# Designing a minibinder for an SCP domain-containing protein

Target, an SCP domain-containing protein from placental mammals: MTMKYFLYLAAATGFLPVWIIQAKPTPVPYVPYNTLLTELATVQEEIVTVHNTLRRGVVPSASNMLKMDWSEEAAQNARMLSKQCELRESNSIKRRITNTFCGENMHLTTYPISWSSVIKIWYNESKYFKYGEQISTDDGLTIEHYTQIVWATSYLIGCGISSCPKRLATQFLYICHYCHD

Starting minibinder, 68 residues: MKFNKKEKKIIKKDKKEAKEYDFVITSVKRVKKLDLHGLFLISYLLFFFKDKNGKKYKLIEFYGATKI

Predicted starting complex, target first:
Amino acid sequence: MTMKYFLYLAAATGFLPVWIIQAKPTPVPYVPYNTLLTELATVQEEIVTVHNTLRRGVVPSASNMLKMDWSEEAAQNARMLSKQCELRESNSIKRRITNTFCGENMHLTTYPISWSSVIKIWYNESKYFKYGEQISTDDGLTIEHYTQIVWATSYLIGCGISSCPKRLATQFLYICHYCHD
Amino acid sequence: MKFNKKEKKIIKKDKKEAKEYDFVITSVKRVKKLDLHGLFLISYLLFFFKDKNGKKYKLIEFYGATKI
Repeated sequence: MTMKYFLYLAAATGFLPVWIIQAKPTPVPYVPYNTLLTELATVQEEIVTVHNTLRRGVVPSASNMLKMDWSEEAAQNARMLSKQCELRESNSIKRRITNTFCGENMHLTTYPISWSSVIKIWYNESKYFKYGEQISTDDGLTIEHYTQIVWATSYLIGCGISSCPKRLATQFLYICHYCHD
Repeated sequence: MKFNKKEKKIIKKDKKEAKEYDFVITSVKRVKKLDLHGLFLISYLLFFFKDKNGKKYKLIEFYGATKI
């Protein structure tokens, strides 16, 4: 009796092992690239809402005064930088708005995924560290994306995306800028 | 203020970038602060800049963290 046949029999009797009932995690759904453009008000609202939800956490402990709002000036910088199609950290002066140089998160994919998915990838960096662990820039600051999202004095966010044609595949470069006062 | 090797590397990078665009770093401060959730104690440098017209800007450069 093959493994496939055994699984059908277990399902028919109404008793499934826990590991059979637990489906493998589904892949992150792909979305049309044109639904990700940050000129769209619905996209701006998604980006701001996901950030503010993550900043509040699962237990409401922070004041609403820590909410971030959309910045079109920061978004225009992020859009322009994303069109350069370079994953390398941008020059801080190119991330300038009124009185500050903004922080930056970048993500590169080979398929377009939602902004909510990308922002959660950045946030979930925090899950891989134990008490007392020290993280430094010597091997990259592997908590930097999380830090940008939850930085207390950041009150403005602006993001951009580009489609980057490459020889073997199109790449998608997501950039968010985080500005403080 | 005396900066360590890691901090000096960041200052050198930002000084080079500032010079390229006619910005001047007027001060740099070492700061440690908890994130919003209190999960990481973040180490950063706070830079103050002026452009050629005297307009002032800030930059935060994260360089270290400790899980709390």

Binder L36, H37, F40 and F62 cover a largely hydrophobic target surface around Y146, V150 and W151. The binder's first helix and F23 meet a second patch around target I93, R96 and F101, while its last strand pairs with the backbone of target loop G132 to I135. All structures and outcomes here are computed, and none has been confirmed by experiment. Each trial mutates the best design so far, called the parent.

1. Predicted affinity following L36I and F62V turns out lower. In the binder's loop, L36 touches target R55, L66, V150 and A152; isoleucine keeps only V150 and A152 and loses a backbone hydrogen bond to V150. On strand 3, V62 retains target W151 but no longer reaches T147 or Q148. Both beta-branched replacements seem to fill their sites less well.

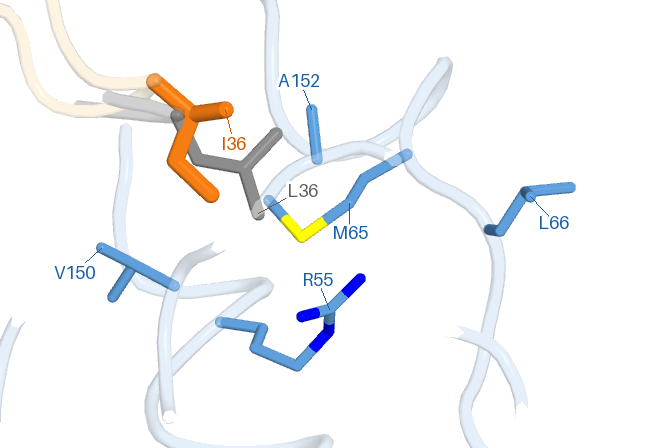
L36I, with the old side chain gray, the new one orange, and target R55, L66, V150 and A152 blue. In every panel, a dashed line is a polar contact in that particular model; some don't hold up in repeat predictions, and the text doesn't count them.

2. Against the parent, K33E with I60L is predicted to win on binding. Position 33, on strand 1, rests against target W151 before and after. On strand 3, L60 adds W151 to its contact with target H180. Fuller packing around the tryptophan may help, though the charge reversal could also contribute. Both mutations carry forward.

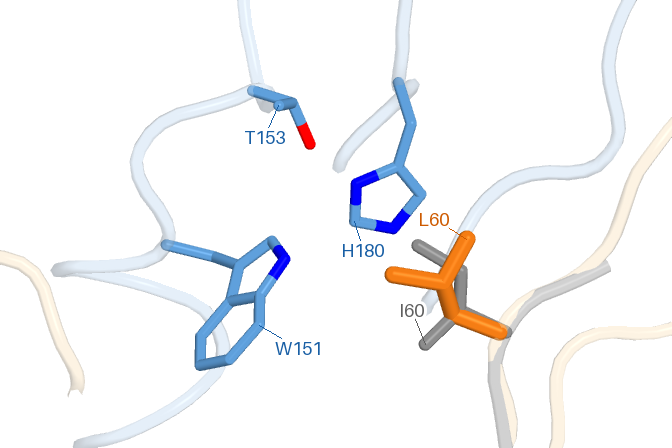
I60L beside target W151, T153 and H180.

3. Judged against the parent, Y21V with F49M confers greatly diminished predicted binding. Y21, on helix 1, lies against target I93, and F49, on strand 2, against target F101. The variant cannot be placed reliably, so lost aromatic packing is only a possible cause.

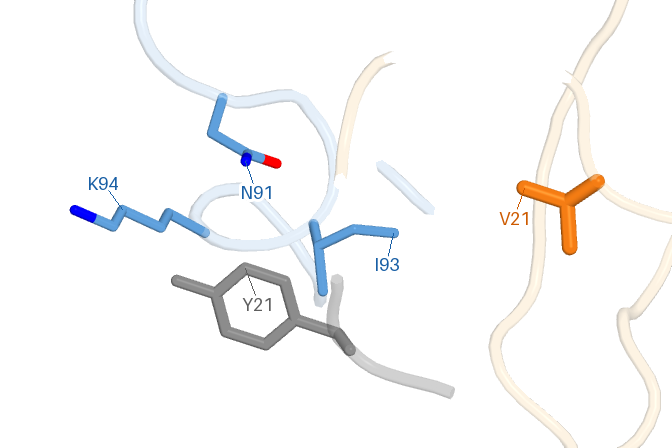
Y21V laid onto the parent's pose, near target N91, I93 and K94.

4. The E33V and F40V changes badly hurt predicted binding. In the parent, E33 touches target W151, while F40, on strand 2, nestles among target S126, F129, I135, I143 and Y146. No dependable complex emerges, but valine would plausibly leave much of the ring's space empty.

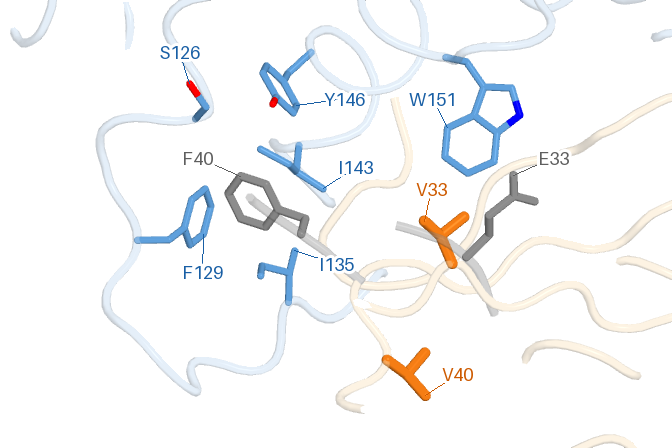
F40V and E33V laid onto the parent's pose, with target F129, I135, I143, Y146 and W151.

5. Modelled affinity following K6G and F23M turns out far lower. The parent's K6 hydrogen-bonds to target S136 and touches D138, while its loop residue F23 sits against target I93, R96 and F101. Glycine may loosen helix 1, and methionine lacks a flat ring, but the variant's placement is too uncertain to check either idea.

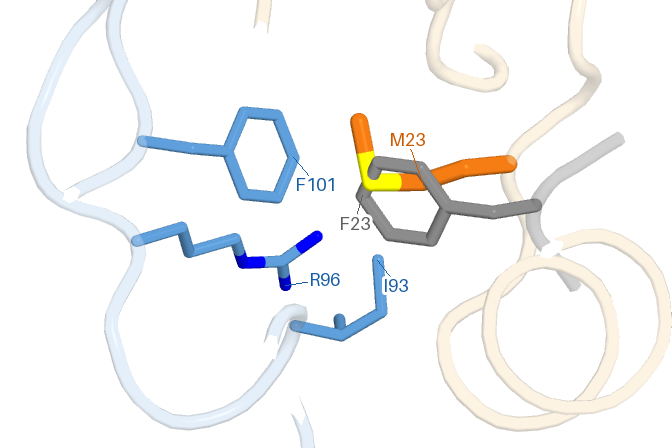
F23M with target I93, R96 and F101.

6. Against the parent, K55N with T66I is predicted to roughly tie on binding, so neither is kept. Both lie on strand 3. The shorter N55 gives up a hydrogen bond and packing with target N99. I66 still covers target G132 and Q134 but loses threonine's hydrogen bond to Q134. These bonds appear dispensable.

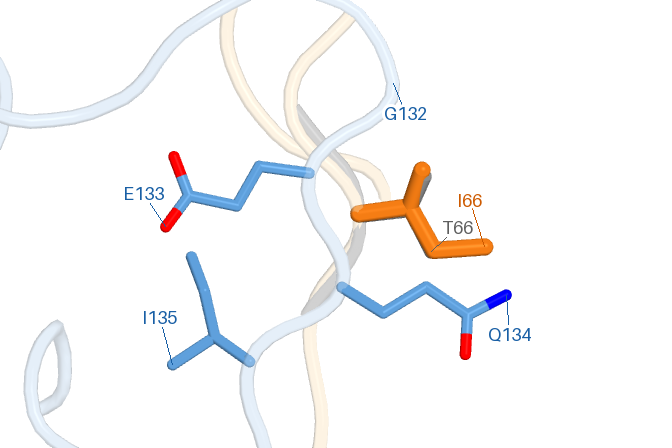
T66I along target G132, E133, Q134 and I135.

7. F40V with K67I confers much weaker computed binding than the parent. K67, on strand 3, lies along target F129, K130 and Y131 and pairs with the backbone of G132 and E133. The variant has no trustworthy binding position. A second steep loss involving F40V casts suspicion on removing that ring, although neither trial tests it alone.

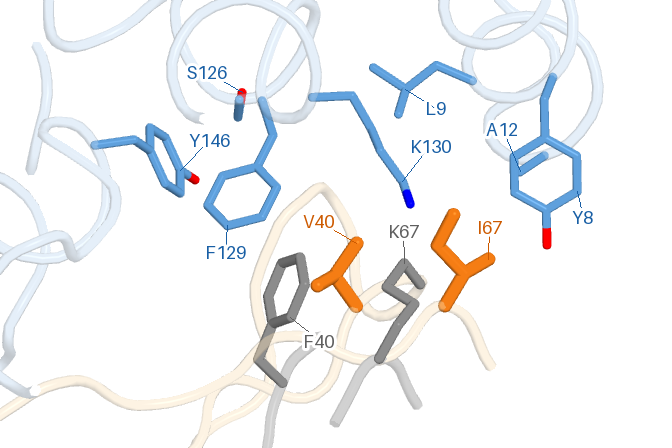
K67I and F40V with target residues including Y8, L9, F129, K130 and Y146.

8. The L36D and F49V changes hurt predicted binding. D36 touches target A62 and A152 but loses R55, L66 and V150, including the backbone hydrogen bond. V49 still meets target F101. The likelier problem is a carboxylate in leucine's largely nonpolar niche, where shedding water is costly.

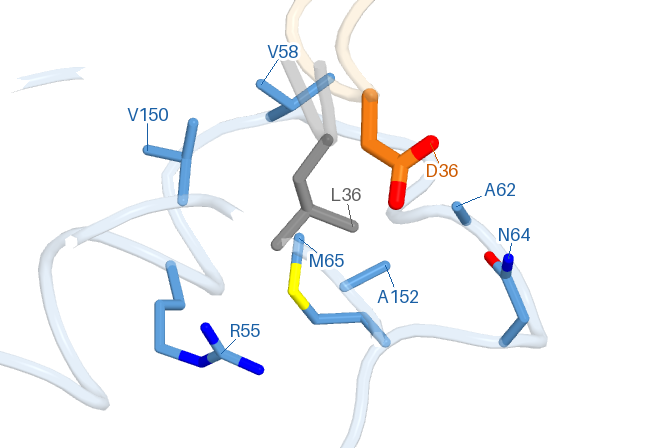
L36D among target R55, A62, V150 and A152.

9. Predicted affinity following A65Q and T66Y turns out far lower. On strand 3, A65 pairs with the backbone of target I135 and tucks its methyl against I135 and I143, while T66 hydrogen-bonds to target Q134. Larger side chains may crowd this close pairing, though there is no reliable complex to show it.

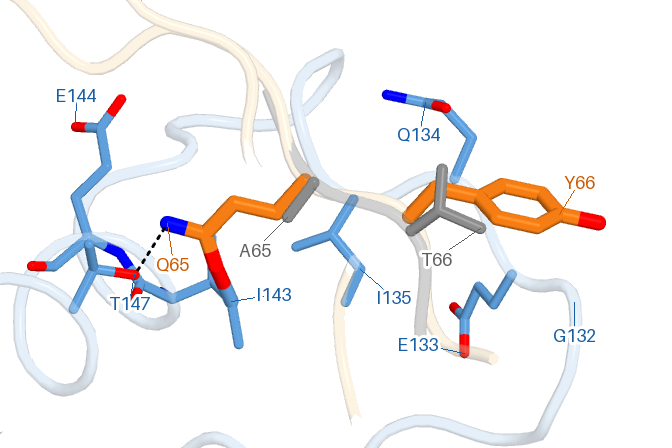
A65Q and T66Y near target G132, Q134, I135 and I143.

10. Against the parent, F23Q with L36S is expected to lose heavily on binding. Q23 trades packing against target I93, R96 and F101 for a hydrogen bond to R96. S36 hydrogen-bonds to the backbone of target V150 but offers none of leucine's packing. Polar bonds apparently cannot repay the lost hydrophobic burial.

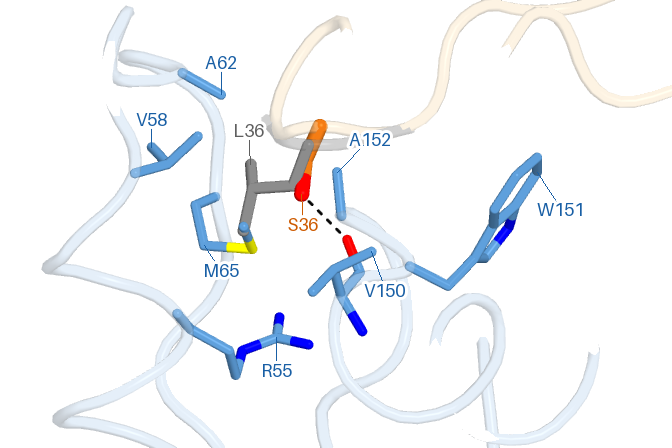
L36S near target R55, V150, W151 and A152.

11. Judged against the parent, H37E with K55R confers sharply diminished modelled binding. In the binder's loop, H37 touches target V58 and hydrogen-bonds to Y123 and the L54 backbone; binder K55 bonds to target N99. The variant's docking is unresolved. Glutamate may be a poor fit because it brings negative charge and cannot donate a hydrogen bond.

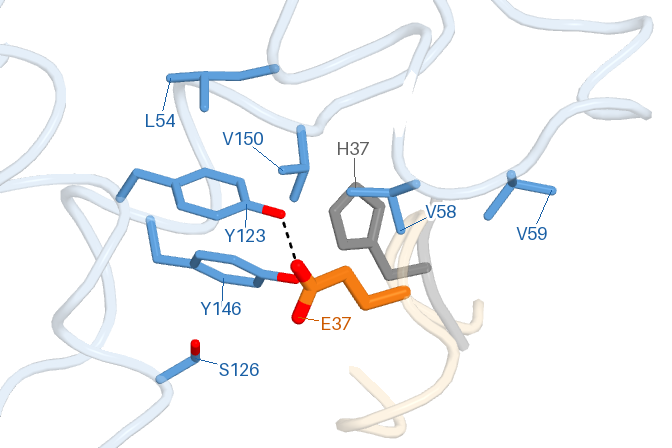
H37E among target L54, V58, Y123 and Y146.

12. The Y57E and Y63W changes, both on strand 3, severely hurt predicted binding. E57 keeps target N99 and F101 but loses tyrosine's contacts with R96 and T100. Position 63, previously just grazing the target, gains backbone hydrogen bonds to T137. Losing the ring at 57 may outweigh that gain, but the contacts do not clearly explain so large a drop.

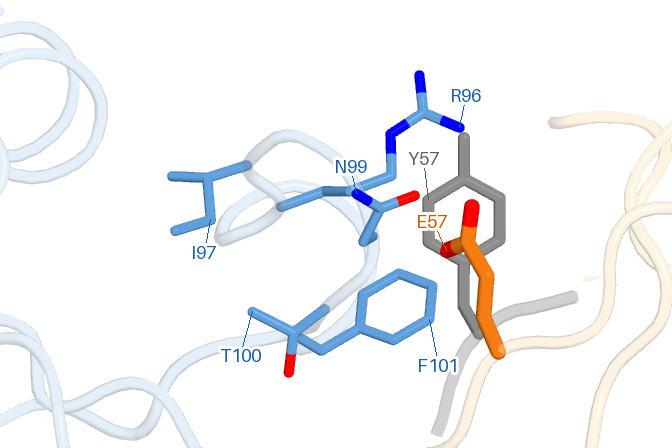
Y57E beside target R96, N99, T100 and F101.

13. Computed affinity following E17T and F62T turns out far lower. On helix 1, T17 exchanges hydrogen bonds to target S92 for one to N91 and adds contact with I93. T62 loses target T147, Q148 and W151 and merely brushes T137. Together with trial 1, this suggests that position 62 needs a large nonpolar side chain.

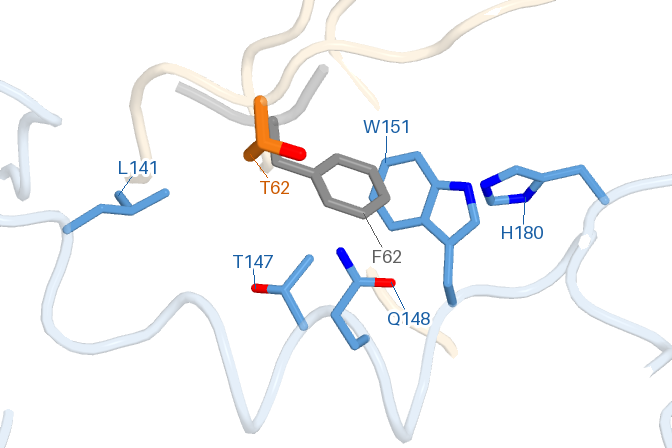
F62T with target T147, Q148 and W151.

14. D14L with H37N is predicted to roughly tie with the parent, which stays in place. On helix 1, D14 only skims target S92, whereas L14 packs against I93. N37 loses the bond to the target L54 backbone but keeps the Y123 hydrogen bond and touches V58 and V150. A neutral polar residue seems acceptable here, unless L14 is masking a cost.

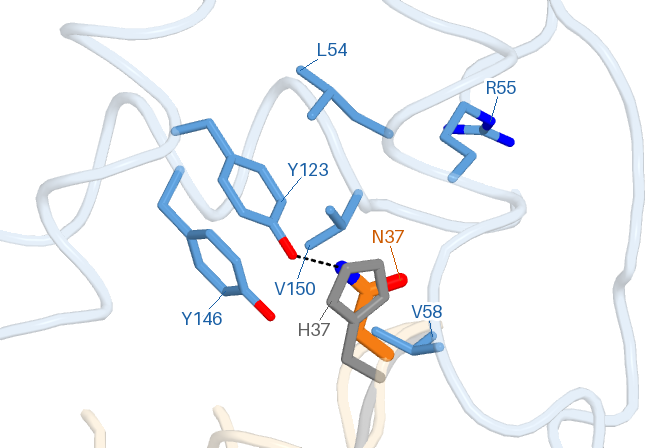
H37N among target L54, V58, Y123 and V150.

15. Judged against the parent, Y21E with T66I confers improved predicted binding. E21 keeps tyrosine's contact with target I93 and adds salt bridges to K94 and R96, which valine in trial 3 could not offer. I66 again retains its packing without the hydrogen bond to target Q134. Since T66I is part of a tie in trial 6, charge pairing is the likelier source of the gain, though it is not isolated. Both mutations carry forward.

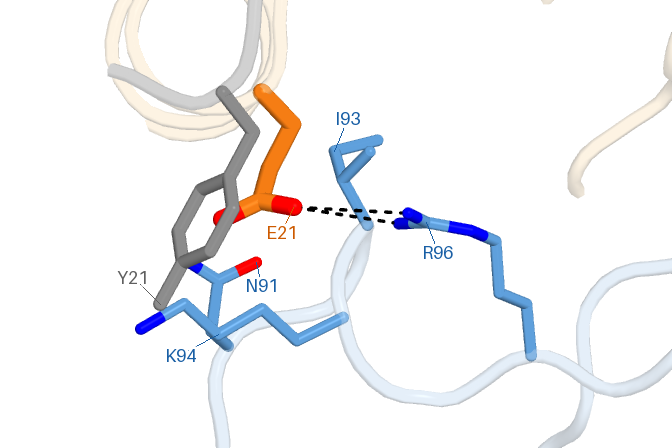
Y21E beside target N91, I93, K94 and R96.

The best design carries Y21E, K33E, I60L and T66I. It is predicted to bind far better than the start, through a confidently modelled interface.

Final sequence: MKFNKKEKKIIKKDKKEAKEEDFVITSVKRVKELDLHGLFLISYLLFFFKDKNGKKYKLLEFYGAIKI

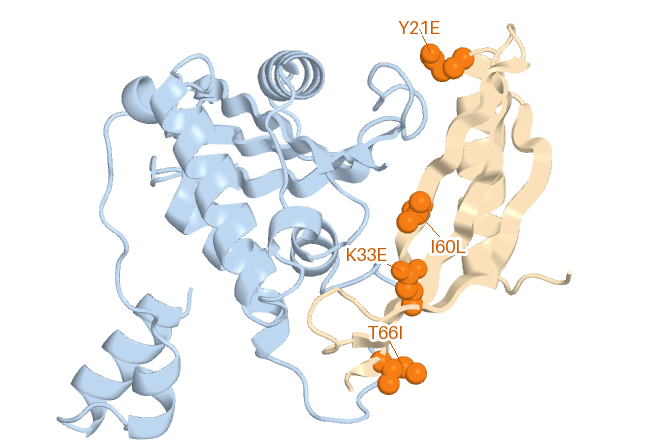
The final complex, with the target pale blue, the binder pale orange and side chains changed from the start as orange spheres.

The predictions favor a binder that keeps substantial hydrophobic side chains on both patches. On one, binder L36 meets target V150 and A152, binder F40 sits among target F129, I143 and Y146, and binder L60 and F62 cover target W151, with binder E33 alongside. On the other, the binder's aromatic F23, F49 and Y57 gather around target F101. They also favor glutamate at binder position 21, facing target K94 and R96, histidine or perhaps asparagine at 37, and a small residue at 65 where the backbones pair. Side-chain hydrogen bonds from binder positions 55 and 66 look optional.

The predictions disfavor shrinking binder F40 or F62, putting beta-branched or polar residues at 36, removing the ring at 23, placing glutamate at 37 or 57, and adding bulk at 65 and 66 together. Because every trial changes two residues, each single-position preference remains an inference.